User: I want to follow a nanobody, a single-domain antibody fragment, as it is redesigned against a YhbY family RNA-binding protein from Tissierellia bacterium. Which part of the target does it cover?
Target sequence: MISGKDRSYLKGLAHNLQPLLHIGKNGLSESFYAEADKILDDHELVKFAILDAADLKAKPTANQVAEALEAEFIQAVGKKFVLYRRSRTLSAADRIRLP
Starting nanobody sequence: QVQLQESGGGLVQAGESLRLSCAASGGTFSNYDMGWFRQAPGKEREFVASILRYGITQYAMDFVKGRFTISRDNSKNTLYLQMNSLKPEDTAVYYCAAARNANVLISGQPSTYWGQGTQVTVSS

Predicted complex (target, then binder):
Amino acid sequence: MISGKDRSYLKGLAHNLQPLLHIGKNGLSESFYAEADKILDDHELVKFAILDAADLKAKPTANQVAEALEAEFIQAVGKKFVLYRRSRTLSAADRIRLP
Amino acid sequence: QVQLQESGGGLVQAGESLRLSCAASGGTFSNYDMGWFRQAPGKEREFVASILRYGITQYAMDFVKGRFTISRDNSKNTLYLQMNSLKPEDTAVYYCAAARNANVLISGQPSTYWGQGTQVTVSS
Repeated sequence: MISGKDRSYLKGLAHNLQPLLHIGKNGLSESFYAEADKILDDHELVKFAILDAADLKAKPTANQVAEALEAEFIQAVGKKFVLYRRSRTLSAADRIRLP
Repeated sequence: QVQLQESGGGLVQAGESLRLSCAASGGTFSNYDMGWFRQAPGKEREFVASILRYGITQYAMDFVKGRFTISRDNSKNTLYLQMNSLKPEDTAVYYCAAARNANVLISGQPSTYWGQGTQVTVSS
């Protein structure tokens, strides 16, 4: 659970992020969720891109993925969305330092 | 605790190339996301490029992406920056950086490990 101040900070960090995961024609598959779960544990703040072949809308997809992975929805713009989840595998020193 | 040492800087003419190296020690290199930053006199340190432990690369600007190539060799615990078509505006101290979290790395948060820097000077 993150504060409004934390959310604003994370939105700022996300501005120039490159997508780490792409959602293609296979949609929200089991393999997608497994990969997303690992990437969230590694980086905590992750931008996703929805490819045209997926035929998915960003905000509904982001909410579905966030709920499934117990992640925080940060933003959705165009065909991209950003999720945040505090890592369970990184030490406190290696996690994003929130204000 | 990873330790980083840059090399390969120097004085070059505009249009020439340089390859920077960063030797890493004291940690498991393959567990780190790696990056290059630079700082010109009187300016803030700025992100240049990163390469994640998954091999995904990110570049600060398309202009830099077209001239600079980041790479890593995990068997040699070494990060590289190939800089082509250098311009006087590329003059800066270039820093190697490492973090366990790409967002920590790109934002330069306190848990980022930094090298000492290597000077690159491009004359016209």

Model: It covers a patch where helix ends meet loops. The target contributes nonpolar L20, I39, L90 and I96, acidic D42, E44 and D94, basic R97, and H43 near the middle. In the starting model, the binder's CDR2 lies over L20 and D42, with R53 forming a salt bridge to D42, while its long CDR3 runs from H43 to R97. Numbers count along each chain as shown, not by an antibody scheme. Everything said here about structure or binding is computational prediction, not measurement.

User: Take L52→P in CDR2 first. What does L52 do?

Model: The binder's L52 packs against target L20, one nonpolar side chain on another. The substitution is predicted to be damaging, so the starting design remains the baseline. The model gives no reliable placement for P52. Proline is smaller and restricts the backbone, which may disturb the loop as well as the contact.

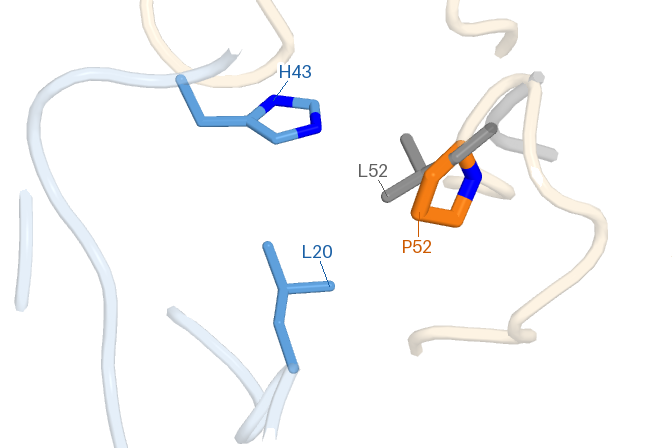
L52→P beside target L20 and H43, with the old side chain gray, the new one orange and target residues blue. Only one of the repeated predictions is pictured each time, with dashes for its possible hydrogen bonds; the description keeps to bonds found in a majority of the models.

User: And R100→T in CDR3?

Model: R100 lies against target L90 and D94, its positive charge near an acidic residue. Threonine is predicted to be deleterious here, and the baseline stays. No dependable new contacts can be read, but threonine is shorter and uncharged, so it probably cannot replace arginine's reach or its attraction to D94.

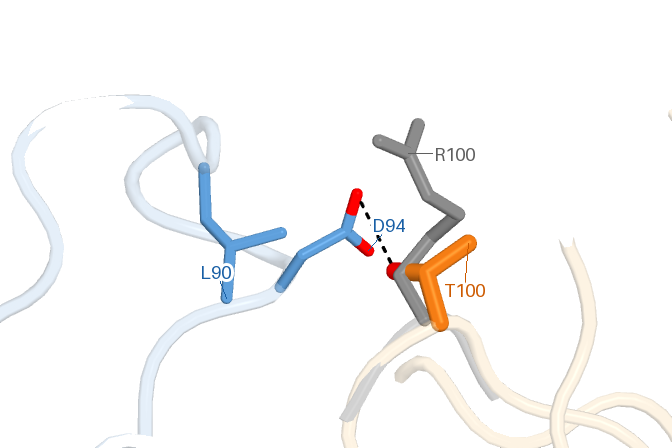
R100→T beside target L90 and D94.

User: What about S111→W, near the end of CDR3?

Model: S111 is small, and its side chain hydrogen-bonds to the backbone of target A93. With tryptophan, the modelled interface deteriorates; the baseline is unchanged. W111 has no trustworthy pose. A likely reason is that a large ring replaces a small polar group where space is limited.

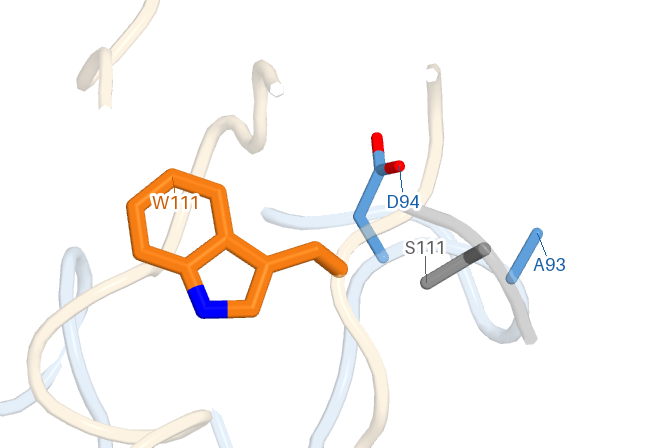
S111→W beside target A93 and D94, with the variant laid onto the earlier design's pose.

User: Now A102→L, in the middle of CDR3.

Model: A102 packs on target H43 and hydrogen-bonds to it through its own backbone. The substitution is predicted to be advantageous, and this design becomes the baseline. L102 keeps both contacts and adds none to the list, so the contacts alone don't explain the gain. Leucine's extra nonpolar bulk beside H43 may contribute.

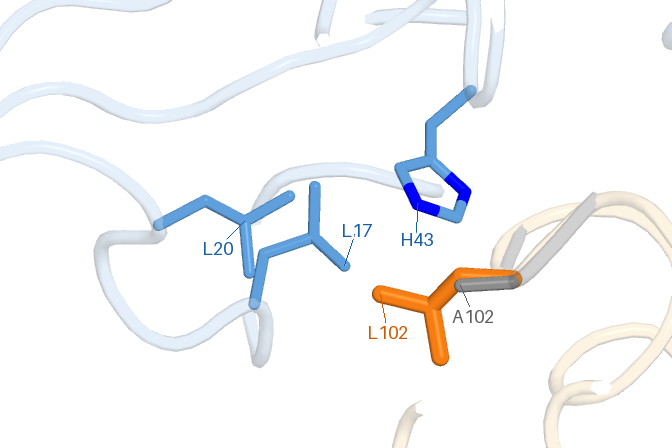
A102→L beside target L17, L20 and H43.

User: How does P110→E fare on that baseline?

Model: P110 makes only marginal contact with target R97. The change is predicted to be neutral, so it isn't carried forward. E110 does form a salt bridge with R97, as opposite charges can. Meanwhile the neighboring Q109 gives up its hydrogen bond to target Y9 and gains one to the backbone of R95, a rearrangement that may offset the benefit.

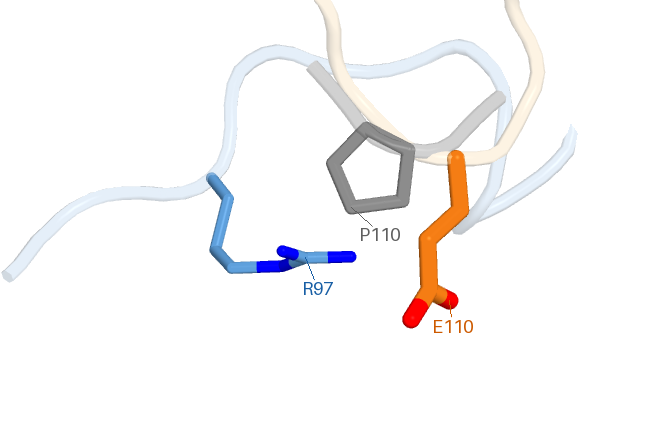
P110→E beside target R97.

User: Then Q109→L?

Model: The binder's Q109 hydrogen-bonds to target Y9 and to the backbone of R97, and also packs on R97. Leucine is predicted to be damaging, and the baseline holds. L109 can't be placed with confidence. It is similar in size but cannot hydrogen-bond through its side chain, so lost polar contacts are the probable cause.

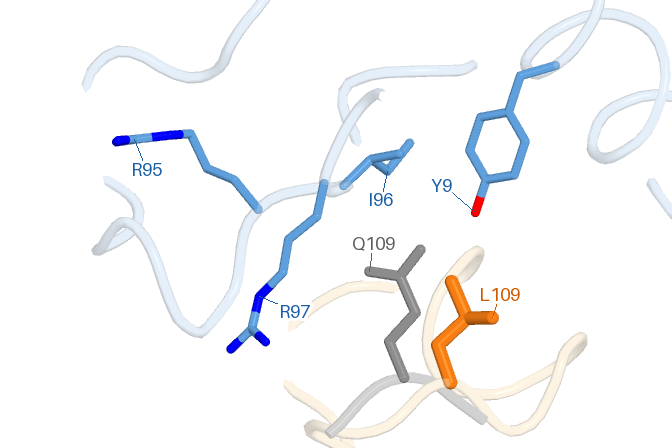
Q109→L beside target Y9, R95, I96 and R97.

User: N101→D is a small change. What is at stake?

Model: N101 packs on target H43 and hydrogen-bonds to E44 and to the backbone of D94. The substitution is predicted to be strongly deleterious, and the baseline stays. No reliable pose emerges for D101. The shape hardly changes but the charge does: a negative group now faces acidic E44 and D94, so repulsion is the likely reason.

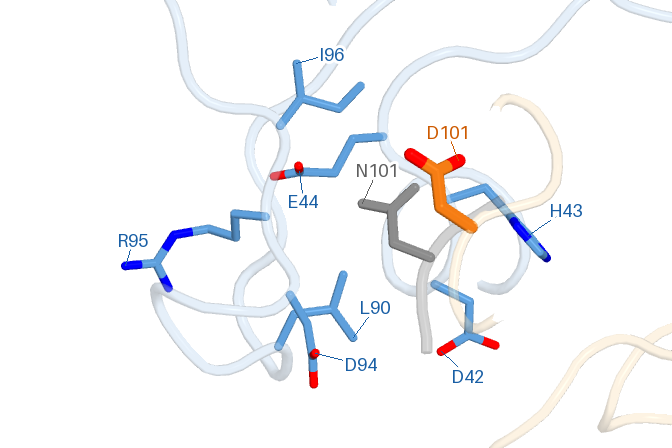
N101→D beside target D42, H43, E44, L90, D94, R95 and I96.

User: Consider two substitutions together: I56→F in CDR2 and L102→I in CDR3.

Model: I56 packs on target L20; L102 packs on H43 and hydrogen-bonds to it through its backbone. Together the changes are predicted to be damaging, and neither is kept. F56 still covers L20, but I102 loses the backbone bond to H43 and Q109 loses its bond to Y9, while Q58 gains contact with L17. The lost hydrogen bonds may matter, though this pair cannot show which substitution is responsible.

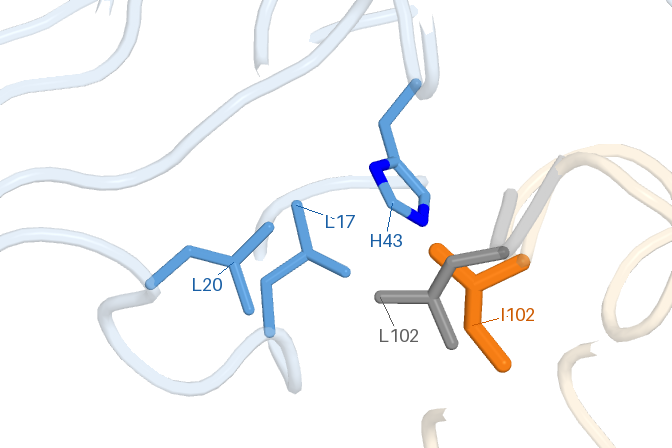
L102→I, from the design that also carries I56→F, beside target L17, L20 and H43.

User: Back to position 111, with S111→K.

Model: On this baseline S111 hydrogen-bonds to the backbone of target A93 and packs on that residue. Lysine is predicted to be severely damaging; the baseline is retained. K111 has no settled position. Its positive charge might have suited nearby D94, so the long side chain's size looks like the likelier problem.

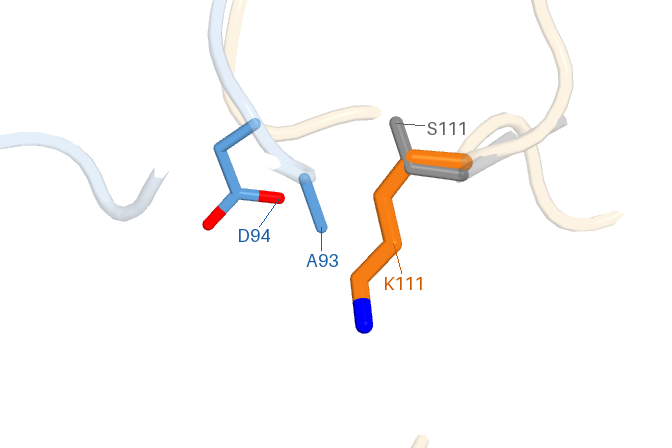
S111→K beside target A93 and D94.

User: And S111→F, at the same place?

Model: The same serine contacts with A93 are at stake. Phenylalanine is predicted to be deleterious, so the baseline doesn't change. Again the model offers no firm pose. An aromatic ring is bulky and cannot replace serine's hydrogen bond, which fits the outcomes for tryptophan and lysine.

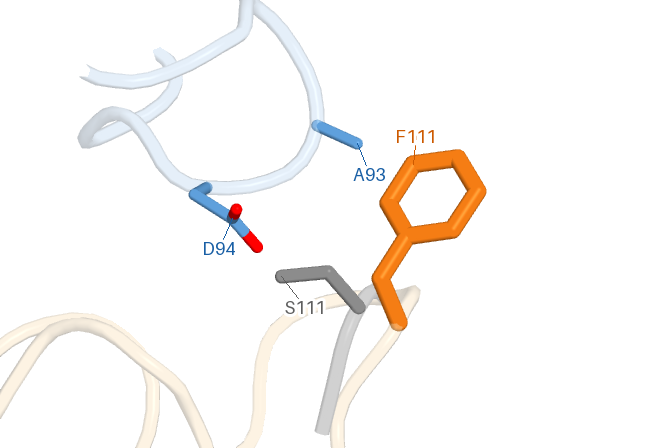
S111→F beside target A93 and D94.

User: Next, D33→N in CDR1 combined with P110→E.

Model: D33 hydrogen-bonds to target H43, while P110 only grazes R97. The modelled interface improves, and the pair enters the baseline. N33 nearly loses touch with H43. E110 forms the salt bridge with R97, and Q109 again trades Y9 for the backbone of R95, also packing on I96. Since P110→E alone is neutral, D33→N or the combination seems to matter; removing a negative charge near acidic D42 and E44 may help.

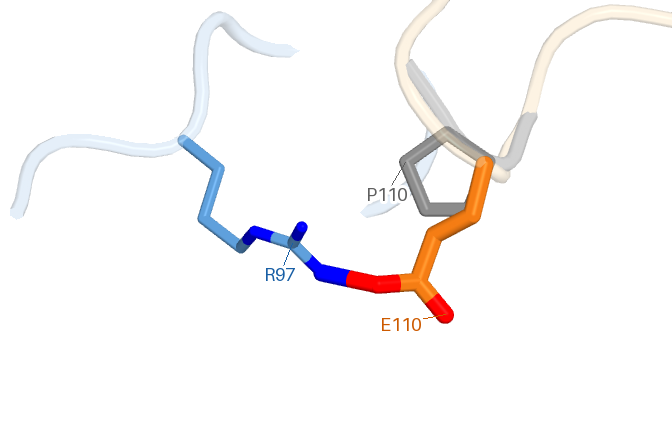
P110→E, from the design that also carries D33→N, beside target R97.

User: What does S107→L do in CDR3?

Model: S107 has little contact with target L13. Leucine is predicted to be beneficial and joins the baseline. L107 now packs on L13, and V104 gains contacts with D94 and R95, although Y54 no longer packs on H43. The simplest explanation is a new nonpolar pairing between the two leucines.

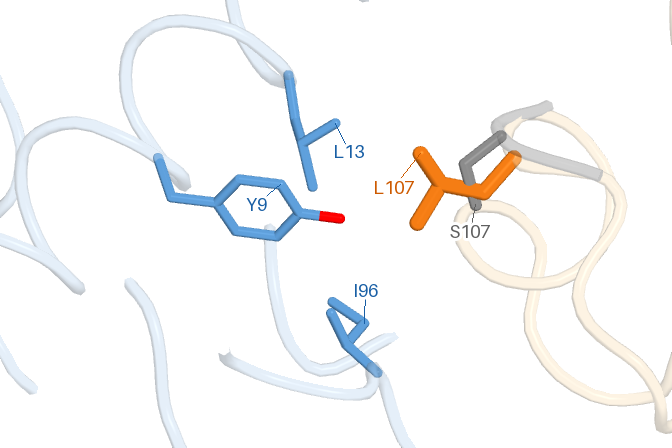
S107→L beside target Y9, L13 and I96.

User: Now a pair, L52→Q and L102→M.

Model: Both leucines pack on target L20 and H43, and L102 also holds its backbone hydrogen bond to H43. Together the substitutions are predicted to be damaging; the baseline stays. Q52 keeps L20 but loses H43, M102 keeps H43 but loses L20, and Q58 and V104 each drop a contact. Thinner nonpolar cover is a plausible cause, but the two effects can't be separated.

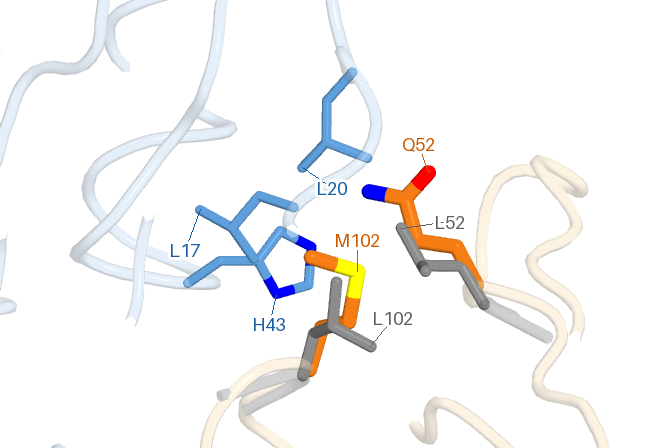
L52→Q and L102→M beside target L17, L20 and H43.

User: What if I56→F is made alone?

Model: I56 packs on target L20. The substitution is predicted to be tolerated, with no clear gain, so isoleucine remains in the baseline. F56 also packs on L20, while L52 loses H43 and Q58 loses a hydrogen bond to the backbone of Q18. Either nonpolar side chain apparently covers L20 well enough.

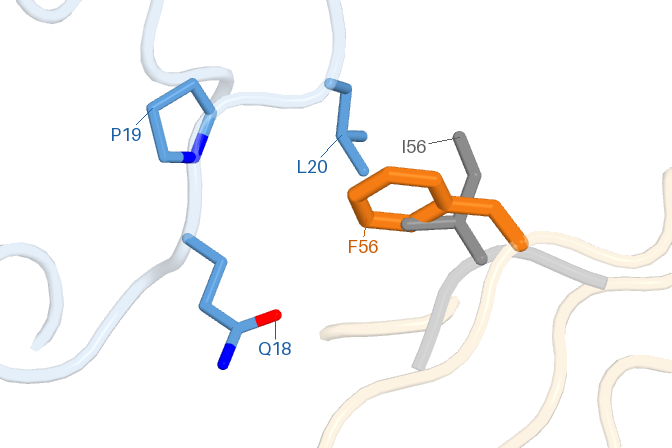
I56→F beside target Q18, P19 and L20.

User: And T112→V, late in CDR3?

Model: T112 has no steady contact with the target. The change is predicted to be neutral, and the baseline is kept. V112 makes no steady contact either, which fits the lack of effect: exchanging one small side chain for another here leaves the interface alone.

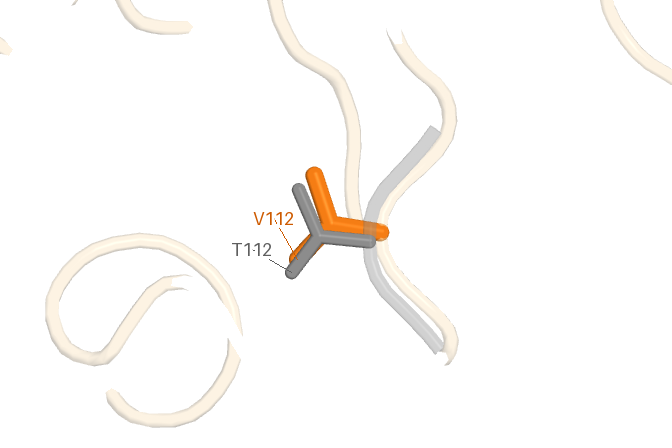
T112→V, with no target residue close enough to be drawn.

User: Does L102→I behave differently without its earlier partner?

Model: L102 packs on target L20 and H43, with its backbone bonded to H43. Isoleucine is predicted to be about equal to leucine, so the baseline stands. I102 keeps the H43 contacts, this time including the backbone bond, but loses L20; Q58 also loses its bond to Q18. The similar size and nonpolar character of the two residues probably explain the small effect.

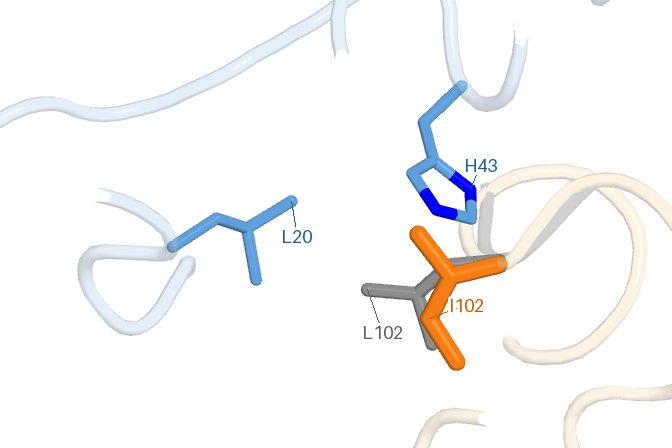
L102→I beside target L20 and H43.

User: How about G108→Q?

Model: G108 has no steady target contact. Even so, the substitution is predicted to be advantageous, and Q108 enters the baseline. It makes no steady contact either, so the interface doesn't explain the gain. Replacing flexible glycine might steady the loop, but that is only a guess.

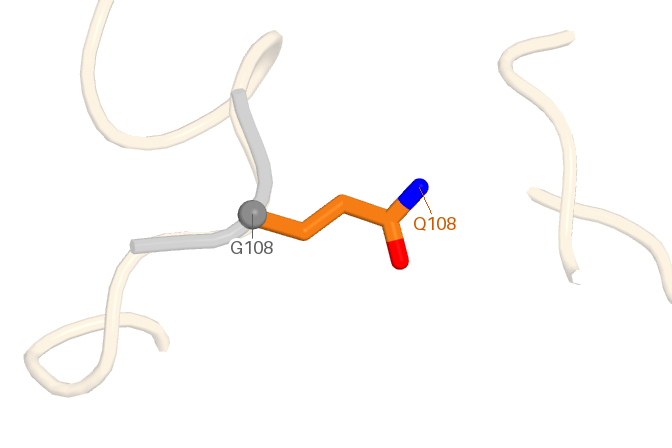
G108→Q, with no target residue close enough to be drawn.

User: Position 111 once more, as S111→T.

Model: S111 packs on target A93, hydrogen-bonds to its backbone, and now also bonds to D94. Threonine is predicted to be tolerated, without improving on the baseline, which keeps serine. T111 preserves both A93 contacts but loses D94. V104 loses R95, while the backbone of Y59 gains a bond to Q18. Threonine is only slightly larger and keeps a hydroxyl, which likely explains the mild result.

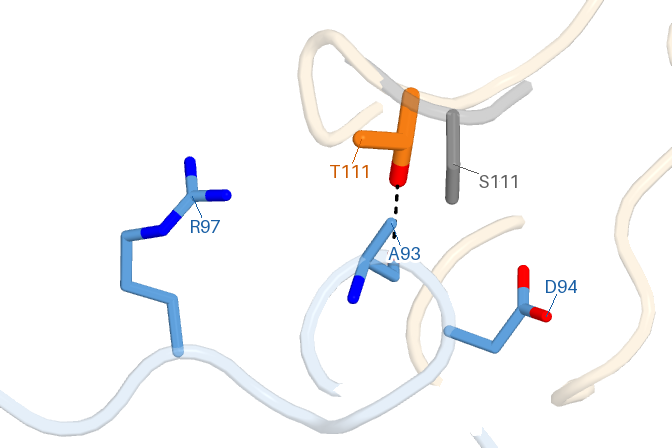
S111→T beside target A93, D94 and R97.

User: And L102→W?

Model: L102 packs on target H43 and holds it with a backbone hydrogen bond. Tryptophan is predicted to be deleterious, and leucine stays in the baseline. Yet W102 keeps both contacts and adds packing on L17, and Y59 gains a backbone bond to Q18. The contact list therefore doesn't explain the loss; tryptophan's bulk may carry a cost that it doesn't show.

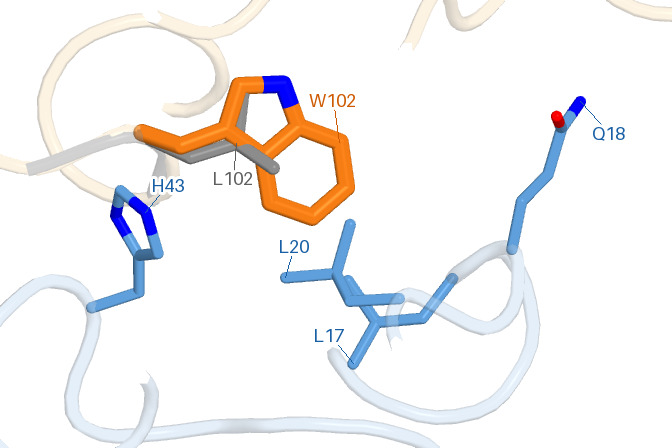
L102→W beside target L17, Q18, L20 and H43.

User: Which design comes out best overall?

Model: The baseline after G108→Q, which carries D33→N, A102→L, S107→L, G108→Q and P110→E. It is predicted to be a far stronger binder than the starting design, though confidence in its modelled interface is only moderate.
Final nanobody sequence: QVQLQESGGGLVQAGESLRLSCAASGGTFSNYNMGWFRQAPGKEREFVASILRYGITQYAMDFVKGRFTISRDNSKNTLYLQMNSLKPEDTAVYYCAAARNLNVLILQQESTYWGQGTQVTVSS

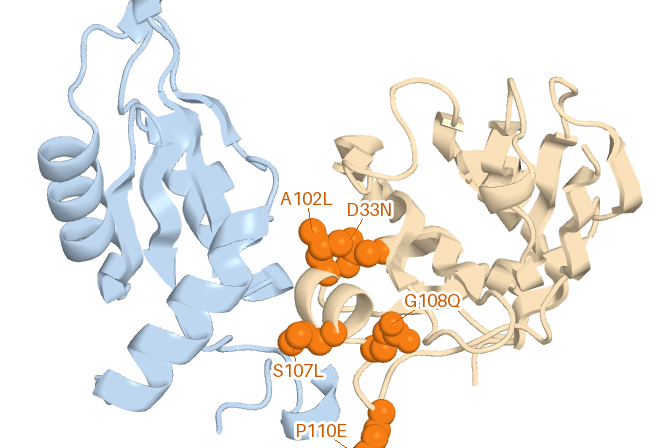
The whole final complex, with the target pale blue, the binder pale orange and the side chains that differ from the start shown as orange spheres.

User: So what does this target want from a binder?

Model: The predictions favor nonpolar side chains over target L20: leucine at 52, and isoleucine or phenylalanine at 56. Proline at 52 is best avoided; glutamine there is doubtful, having been tried only alongside L102→M. Beside H43, position 102 favors a mid-sized nonpolar residue. Leucine improves on alanine, isoleucine alone matches it, and tryptophan is worse.

Near the acidic residues, charge matters. The models favor arginine at 100, by D94, and neutral asparagine rather than aspartate at 101, by E44 and D94. R53 keeps its salt bridge to D42 in the final model, but no substitution tests it. Position 109 favors glutamine, which can hydrogen-bond around R95 and R97, over leucine. Position 111 needs a small hydroxyl residue, serine or threonine, against A93; lysine, phenylalanine and tryptophan all do worse.

Leucine at 107 is favored for reaching L13. Glutamate at 110 pairs with R97, but it helps only together with asparagine at 33, whose own share is untested. Glutamine at 108 is favored for reasons the contacts don't reveal, a reminder that a residue can matter to the prediction without touching the target.